# Mutations in a minibinder against a PRD domain-containing protein

Target, a PRD domain-containing protein: MDLKETLYFRVSILEDNQVISQKVAAYTRQMIDMVLEQKPDVLQDRAEMFFTHLAMAGKRAEEGTEENPMDAAIFEAVKLEPVFEDAVKLRDEMLLYTDIQFPETERDFLSVHLCNLLSR

Starting binder, 90 residues: GEEEFSREEIKELLEAIKRFLRILIRMLRRTTNPRERRKLEFLISMAEDLIDLLEQMERKGPNSARLVMLVIEAFEDILRMVFRLFRDRQ

Here is the predicted structure of the unmutated complex.
Amino acid sequence: MDLKETLYFRVSILEDNQVISQKVAAYTRQMIDMVLEQKPDVLQDRAEMFFTHLAMAGKRAEEGTEENPMDAAIFEAVKLEPVFEDAVKLRDEMLLYTDIQFPETERDFLSVHLCNLLSR
Amino acid sequence: GEEEFSREEIKELLEAIKRFLRILIRMLRRTTNPRERRKLEFLISMAEDLIDLLEQMERKGPNSARLVMLVIEAFEDILRMVFRLFRDRQ
């Protein structure tokens, strides 16, 4: 099974069941394309987890709801990961493709999830 | 068949994930290893995503079998990663 097709299918499940809006689904598909183009070696399990998180974060951003903020001491530990700089760079690039307003708490969690996606 | 899950079955899954979330939070508070802390924060965030999704599914039912399978698969991924953390502590 092609990874891109698998990830698209998972987005379609969320959209068809009205978990995420058409706007969030389109954004997530666009980010699947961009991320897989730049990082073709990502593991399927991790990509599935990441794009599910991205879709849910987009849903929360549209609804105006947030997760609880990450503990500052824990986020400092995340910043020590070797891939952290690459994760933040990719996160910031992803955010340029949408006008969805991701609050800082969601941007921080995206960094954590990108560290998981990019780590070996 | 199995095209839809009952509200009670969704509630049972929701409660199971909430119990696991509490375990993950307790583990996070007790660990000082930076790599374990990152992995636990990631797993907590994934569990919170699934709880958000299941709460919506509980309110909105009926829910497609495909959506329920997506949630079950995601939860199994979380469990596998938690089991790896236990093994790595040896």
């Amino acid at each position: 099974m092609d990874l891109k097709e698998t990830l698209y299918f998972r987005v379609s499940i969320l959209e068809d069941n009205q978990v995420i809006s058409q706007k969030v689904a389109a954004y997530t598909r666009q980010m699947i394309d961009m991320v897989l183009e730049q990082k073709p070696d990502v593991l399927q399990d991790r990509a599935e987890m990441f794009f599910t998180h991205l879709a849910m974060a987009g849903k929360r951003a549209e609804e105006g709801t947030e997760e609880n903020p990450m503990d500052a001491a824990i986020f400092e530990a995340v910043k020590l990961e070797p891939v952290f700089e690459d994760a933040v760079k990719l996160r910031d690039e992803m955010l340029l493709y949408t006008d969805i307003q991701f609050p800082e708490t969601e941007r921080d969690f995206l960094s954590v999830h990108l560290c998981n996606l990019l780590s070996r | 068949g199995e095209e839809e899950f009952s509200r009670e079955e969704i509630k049972e899954l929701l409660e199971a994930i909430k119990r696991f979330l509490r375990i993950l939070i307790r583990m996070l508070r007790r660990t000082t290893n930076p790599r374990e802390r990152r992995k636990l924060e990631f797993l907590i965030s994934m569990a919170e995503d699934l709880i958000d999704l299941l709460e919506q599914m509980e309110r909105k039912g009926p829910n497609s079998a495909r959506l329920v399978m997506l949630v079950i698969e995601a939860f199994e991924d979380i469990l596998r990663m938690v089991f790896r953390l236990f093994r790595d502590r040896q």

The site was a largely helical face of the target. Binder helix 2 ran from target Val78 and Glu81, past Phe109, His113 and Met49, to His53, Met56, Lys59 and Arg60. Binder helix 3 lay against target Phe9, Arg10, Ile13, Leu14, Asn17 and Val19, and also reached Met49. All structures and binding effects described here were predicted by computation, and none was measured.

## Round 1: p.Phe42Lys

Predicted binding was far weaker with p.Phe42Lys than for the starting design, which remained the current lead. In binder helix 2, Phe42 had rested against target Met49, His113 and Asn116. The lysine variant could not be placed on the target with confidence. Exchanging a broad aromatic ring for a flexible, charged chain probably removed important packing.

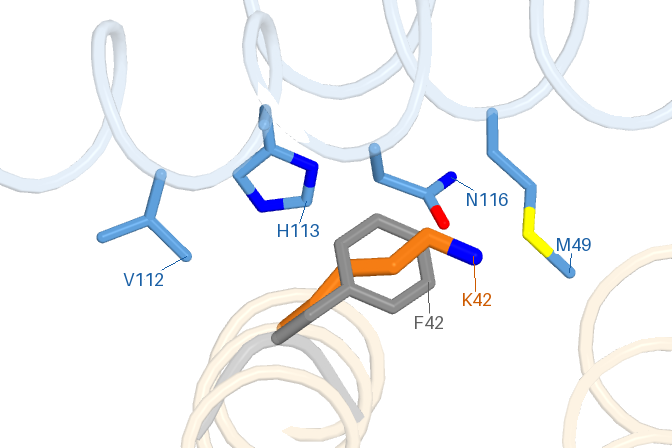
The p.Phe42Lys site near target Met49, His113 and Asn116, with the old side chain gray, the new one orange and target residues blue. Only one of the repeated predictions is pictured each time, with dashes for its possible hydrogen bonds; some don't hold up in repeat predictions, and the text doesn't count them.

## Round 2: p.Leu67Thr

The p.Leu67Thr variant underperformed badly in silico and was dropped. Leu67, in binder helix 3, had packed against target Ile13, Asn17 and Val19, whereas threonine gave no reliable bound model. Shorter, more polar and less suited to a helix, threonine probably could not cover this mostly nonpolar patch.

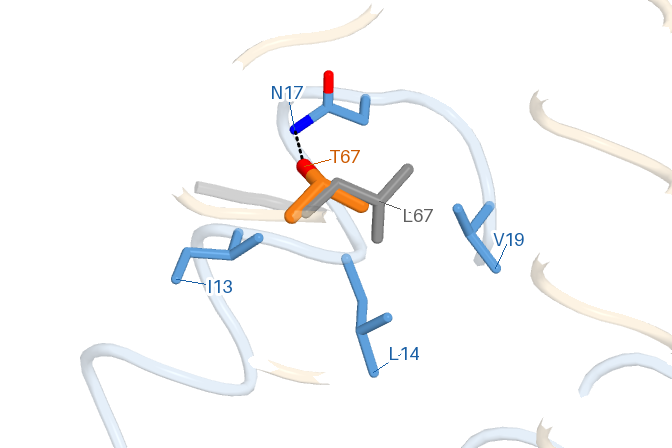
Binder p.Leu67Thr beside target Ile13, Leu14, Asn17 and Val19.

## Round 3: p.Arg38Lys

Predicted affinity fell with p.Arg38Lys, so the current lead stood. Like arginine, lysine at this helix 2 position lay against target Val78 and Glu81 and formed a salt bridge with the latter. Binder Arg37 also gained packing on target Ile74. These contacts did not explain the decline.

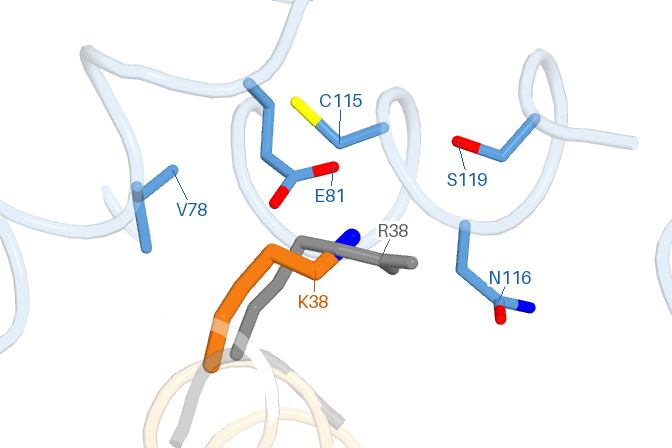
Binder p.Arg38Lys with target Val78, Glu81 and Asn116.

## Round 4: p.Leu67Lys

The p.Leu67Lys mutation was predicted to impair binding severely and was discarded. No dependable complex emerged to replace the one in which binder Leu67 touched target Ile13, Asn17 and Val19. Lysine has the length that threonine lacks, so the shared problem was probably polar chemistry where a branched hydrocarbon had fitted.

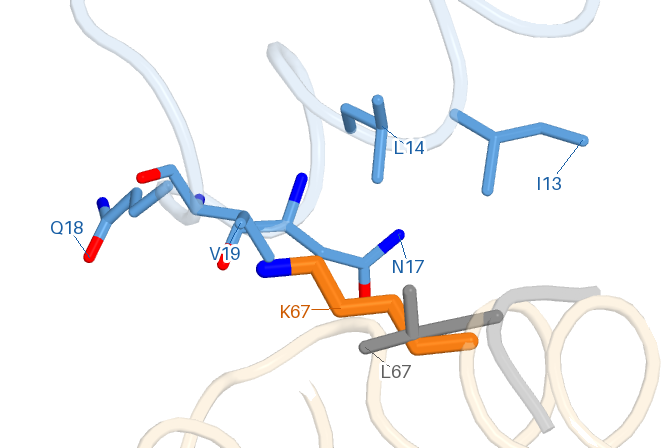
Binder p.Leu67Lys, overlaid on the earlier design's pose, near target Ile13, Asn17 and Val19.

## Round 5: p.Arg37Gln

With p.Arg37Gln the design ranked better and became the current lead. Arg37, in binder helix 2, had only grazed target Ile74, while glutamine packed against it. A shorter, neutral side chain may settle more easily beside isoleucine. That contact alone was an incomplete explanation, since Arg37 had made it in round 3 without a net benefit.

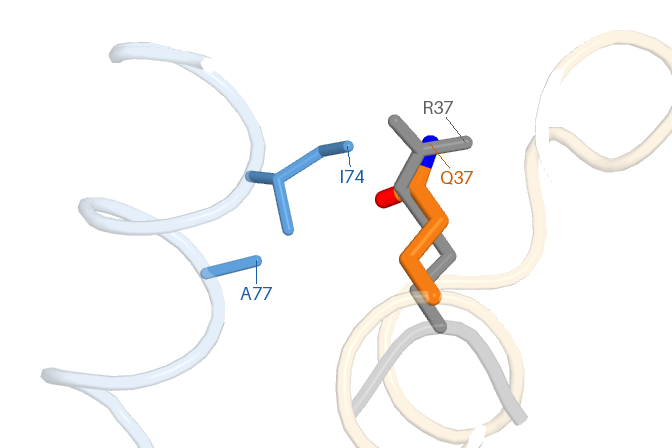
Binder p.Arg37Gln next to target Ile74 and Ala77.

## Round 6: p.Leu70His

Predicted affinity dropped sharply with p.Leu70His, which was not kept. In binder helix 3, Leu70 had spanned target Arg10, Ile13 and Leu14. Histidine packed on Arg10 and hydrogen-bonded to it but left the other two. Binder Arg66 also lost target Ile13, while binder Glu41 gained target Phe109 and binder Asp77 moved away from target Asp45. The hydrogen bond apparently could not repay the lost nonpolar packing.

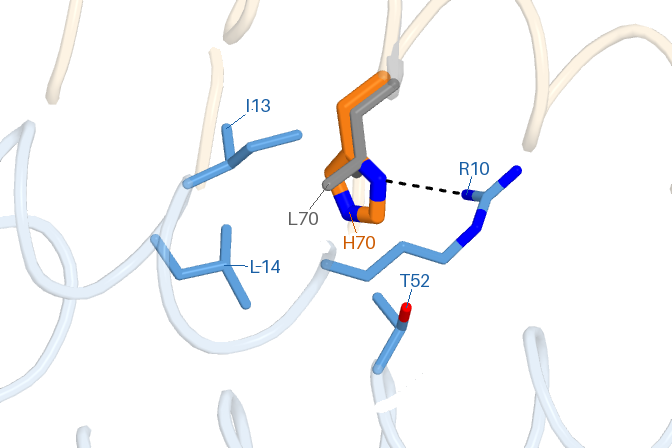
Binder p.Leu70His among target Arg10, Ile13 and Leu14.

## Round 7: p.Leu67Thr

Tried on the Gln37 background, p.Leu67Thr again ranked far worse than the current lead and was set aside. Binder leucine's packing on target Ile13, Asn17 and Val19 once more gave way to an uncertain placement. The helix 2 mutation had not made this helix 3 position tolerant of a small polar residue.

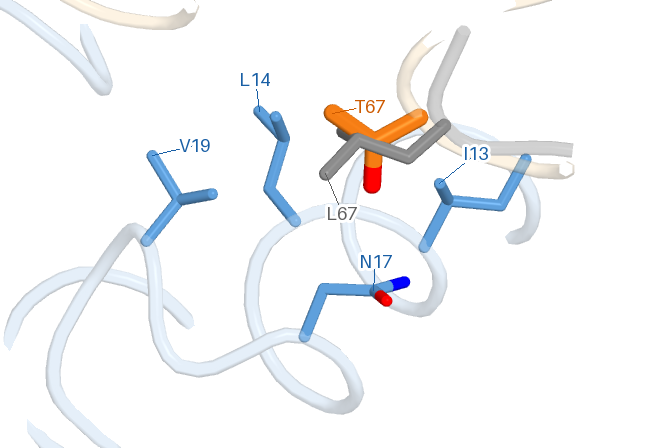
Binder p.Leu67Thr, superimposed on the earlier design's pose, with target Ile13, Asn17 and Val19.

## Round 8: p.Leu70Asp

Modelled binding was much weaker with p.Leu70Asp, leaving the current lead unchanged. Aspartate touched target Arg10 and formed a salt bridge with it, but gave up Ile13 and Leu14. Binder Glu73 lost its own bridge to Arg10, binder Ser64 its hydrogen bond to target Asn17, and binder Leu67 its packing on target Val19, although binder Gln56 gained packing on target Lys59. As with histidine, a polar bond to Arg10 seemed a poor trade for leucine's coverage.

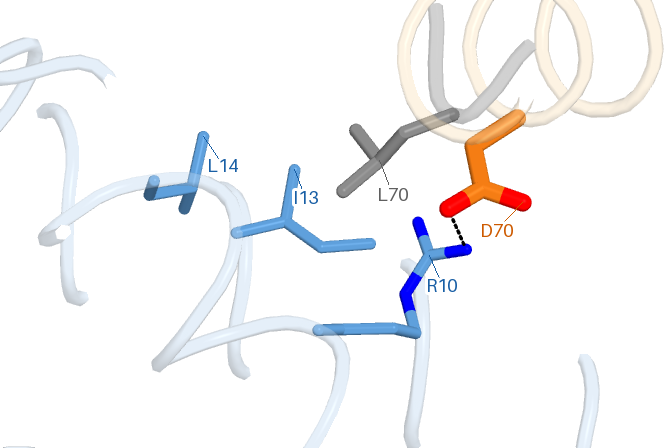
Binder p.Leu70Asp facing target Arg10, Ile13 and Leu14.

## Round 9: p.Asp52Glu

The p.Asp52Glu variant outperformed the current lead in silico and replaced it. In binder helix 2, Asp52 had packed on target Met56 and paired with Arg60, close to the like-charged Glu67. Glutamate kept these contacts, added packing on Arg60 and formed a salt bridge with target Lys59, which aspartate had reached in the starting design but not in the Gln37 one. The extra methylene probably eased access to both basic residues, outweighing a new approach to target Glu63.

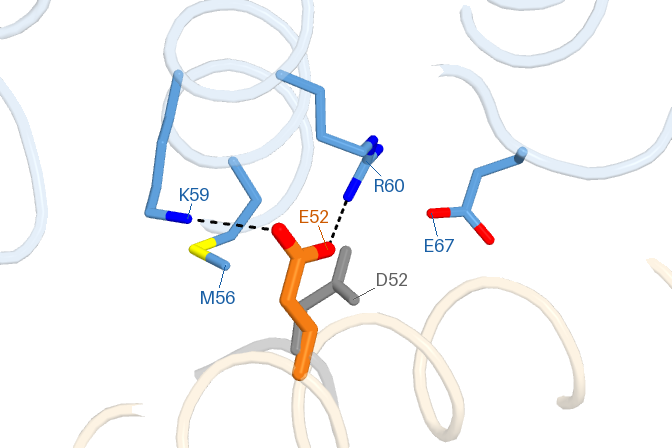
Binder p.Asp52Glu with target Met56, Lys59, Arg60 and Glu67.

## Round 10: p.Glu52Val

Predicted binding weakened with p.Glu52Val, so glutamate stayed. Valine retained only the packing on target Met56, losing the salt bridges to Lys59 and Arg60. Neither relief from nearby target Glu63 and Glu67 nor a new bridge from binder Arg84 to target Asp45 compensated. Together with the previous round, this suggested that both reach and negative charge mattered here.

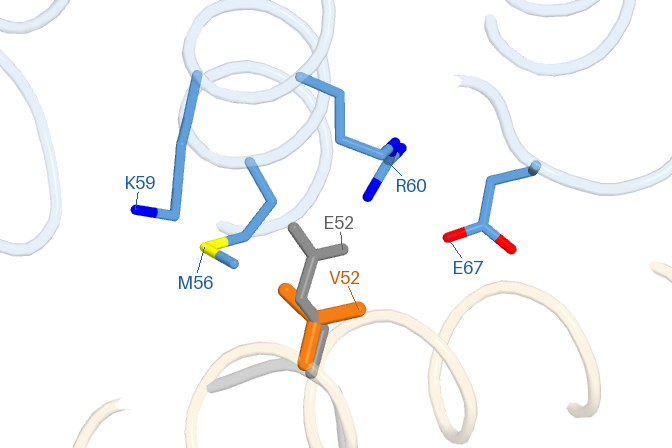
Binder p.Glu52Val near target Met56, Lys59, Arg60 and Glu67.

## Round 11: p.Met46Asp/p.Met81Leu

The pair p.Met46Asp/p.Met81Leu ranked far worse and was rejected. Binder Met46, in helix 2, had lain against target Met49 and His113, and binder Met81, in helix 3, against the same Met49. The variant had no trustworthy bound arrangement. Putting a charge against methionine was the harsher chemical change, but the two mutations' effects could not be separated.

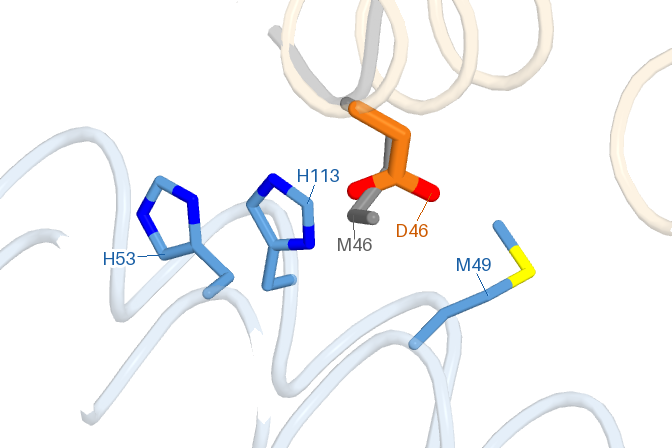
Binder p.Met46Asp beside target Met49, His53 and His113.

## Round 12: p.Asp49His

A large fall in predicted affinity followed p.Asp49His, and the current lead was retained. Asp49, in binder helix 2, had hydrogen-bonded to target His53, packed on His53 and Met56, and formed a salt bridge with Arg60. With histidine, the binder's position became uncertain. A bulkier ring without negative charge probably could not reproduce that compact polar network.

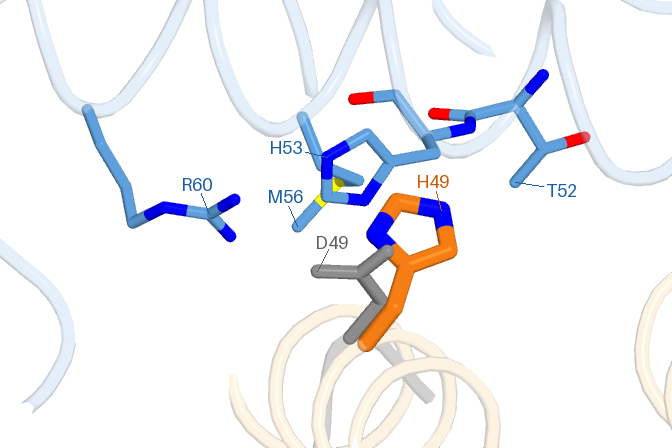
Binder p.Asp49His, laid onto the earlier design's pose, near target His53, Met56 and Arg60.

## Round 13: p.Glu48Asp/p.Leu70Glu

Together, p.Glu48Asp/p.Leu70Glu were predicted to impair binding greatly, and neither was kept. Binder Glu48, in helix 2, had merely sat near the like-charged target Glu67, whereas binder Leu70 had covered target Arg10, Ile13 and Leu14. No convincing complex was obtained. The result matched the earlier polar replacements of Leu70, although a contribution from Asp48 could not be excluded.

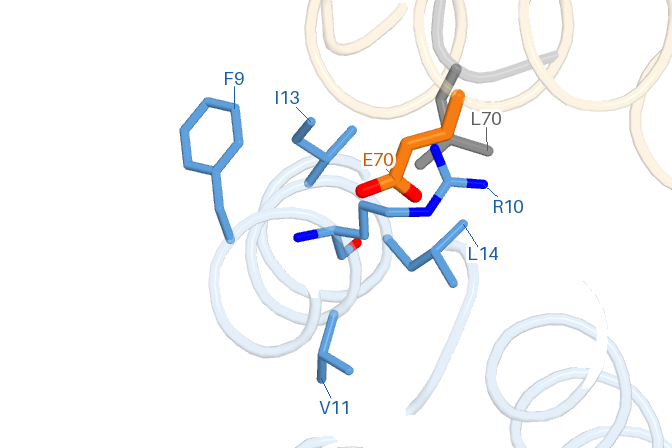
Binder p.Leu70Glu, placed on the earlier design's pose, with target Arg10, Ile13 and Leu14.

## Round 14: p.Arg38Ile

Predicted affinity rose with p.Arg38Ile, making this variant the current lead. Isoleucine gave up the salt bridge to target Glu81 but still packed on Val78 and Glu81, and it added Ala77. Binder Gln37 lost its contact with target Ile74, while binder Glu52 and Arg84 moved away from the like-charged target Glu67 and Arg46, respectively. Given the lysine result, this spot appeared to reward compact nonpolar packing more than positive charge.

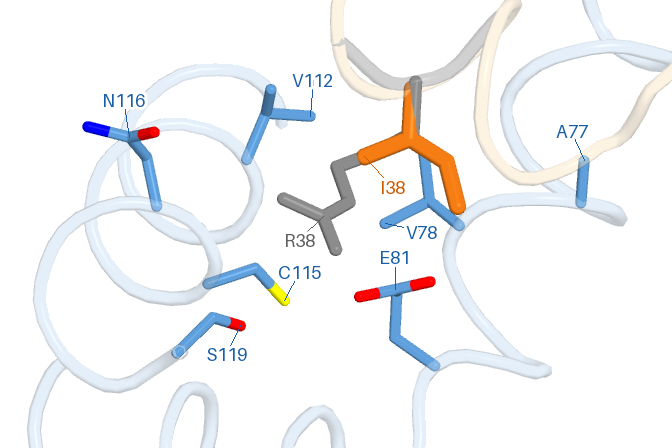
Binder p.Arg38Ile against target Ala77, Val78 and Glu81.

## Round 15: p.Met81Ala

Predicted binding was essentially unchanged by p.Met81Ala, which was not adopted. Binder Met81 had touched target Met49, and alanine made no lasting contact with the target. That packing therefore looked dispensable. This pointed toward Asp46 as the likelier problem in round 11, though leucine at position 81 was never tested alone.

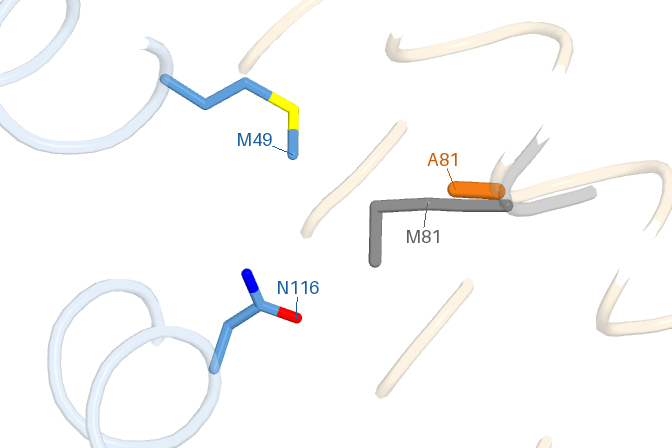
Binder p.Met81Ala near target Met49 and Asn116.

## Round 16: p.Arg66Trp

The p.Arg66Trp variant ranked worse, and arginine was retained. Both side chains at this binder helix 3 position packed on target Phe9 and Ile13, so the larger ring found no new partner. Binder Glu52 also returned to the vicinity of target Glu67. The contacts offered no clear reason for the decline.

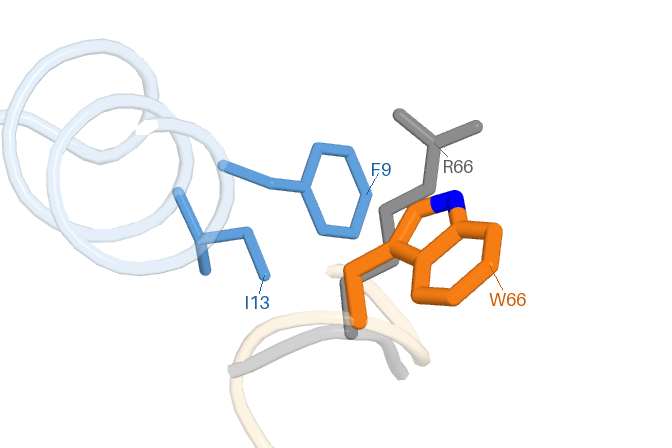
Binder p.Arg66Trp alongside target Phe9 and Ile13.

## Round 17: p.Asp77Asn

With p.Asp77Asn the design performed about as well in silico as the current lead, which stayed in place. Asp77, in binder helix 3, had packed on target Met49 near the acidic Asp45 and Glu48. Asparagine removed the like-charge pairing and touched both Asp45 and Met49. The apparent repulsion had probably cost little.

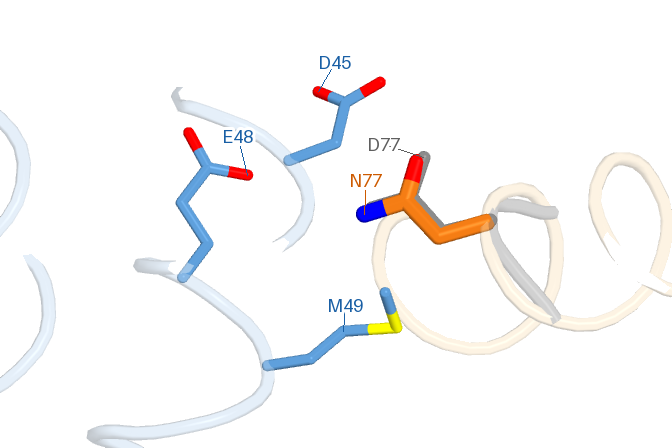
Binder p.Asp77Asn with target Asp45, Glu48 and Met49.

## Round 18: p.Ile38Val/p.Pro62Asn

Predicted binding was stronger with p.Ile38Val/p.Pro62Asn, and both were carried forward. Valine preserved isoleucine's packing on target Ala77, Val78 and Glu81. In the binder loop before helix 3, Pro62 had made no stable target contact, whereas asparagine hydrogen-bonded to target Asn17. Binder Gln37 regained target Ile74 as binder Leu28 lost it, and binder Glu52 again approached target Glu67. The new hydrogen bond was a plausible contributor, but neither mutation was tested alone.

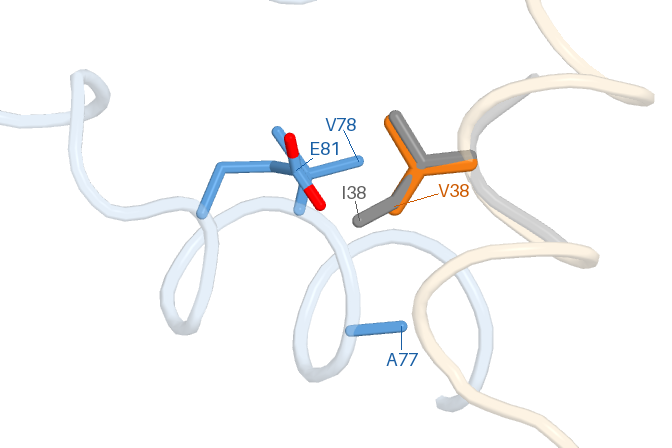
Binder p.Ile38Val next to target Ala77, Val78 and Glu81.

## The final design

The best design overall came from round 18 and carried p.Arg37Gln/p.Arg38Val/p.Asp52Glu/p.Pro62Asn. It ranked far better than the starting design, and its interface was predicted with confidence.

Final binder: GEEEFSREEIKELLEAIKRFLRILIRMLRRTTNPREQVKLEFLISMAEDLIELLEQMERKGNNSARLVMLVIEAFEDILRMVFRLFRDRQ

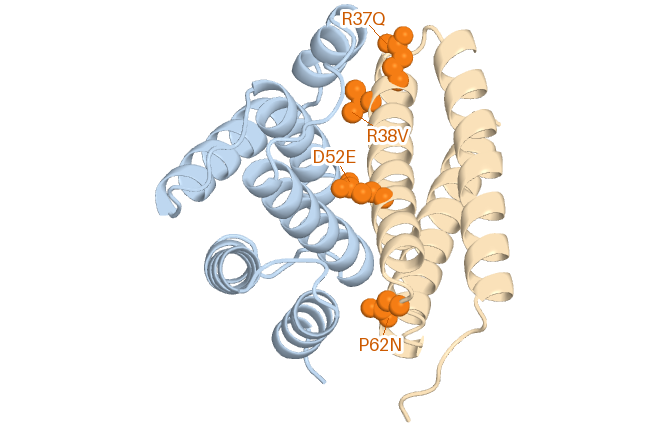
The whole final complex, with the target pale blue, the binder pale orange and side chains that differ from the start as orange spheres.

## What the predictions favored against this target

The predictions favored keeping the nonpolar contacts on both binder helices. Leu67 and Leu70 covered the target patch around Ile13, Leu14 and Val19, and Phe42 lay against target Met49 and His113. Every polar or charged replacement at these positions ranked far worse, even those that bonded to target Arg10. Binder Met46 probably belonged with this group, on the weaker evidence of a double mutation.

Acidic residues were favored opposite target His53, Lys59 and Arg60: aspartate at binder position 49 and the longer glutamate at 52. Near target Ala77 and Val78, the models preferred a compact, branched hydrophobe at binder position 38, with neutral glutamine beside it at 37. Binder Asn62 offered a hydrogen bond to target Asn17, although its separate value remained unknown.

Binder positions 77 and 81 tolerated asparagine and alanine, respectively, with no predicted gain. Histidine at 49, valine at 52, lysine at 38 and tryptophan at 66 were all disfavored. Above all, the predictions argued against trading nonpolar packing on target Ile13 and Leu14 for a hydrogen bond or salt bridge.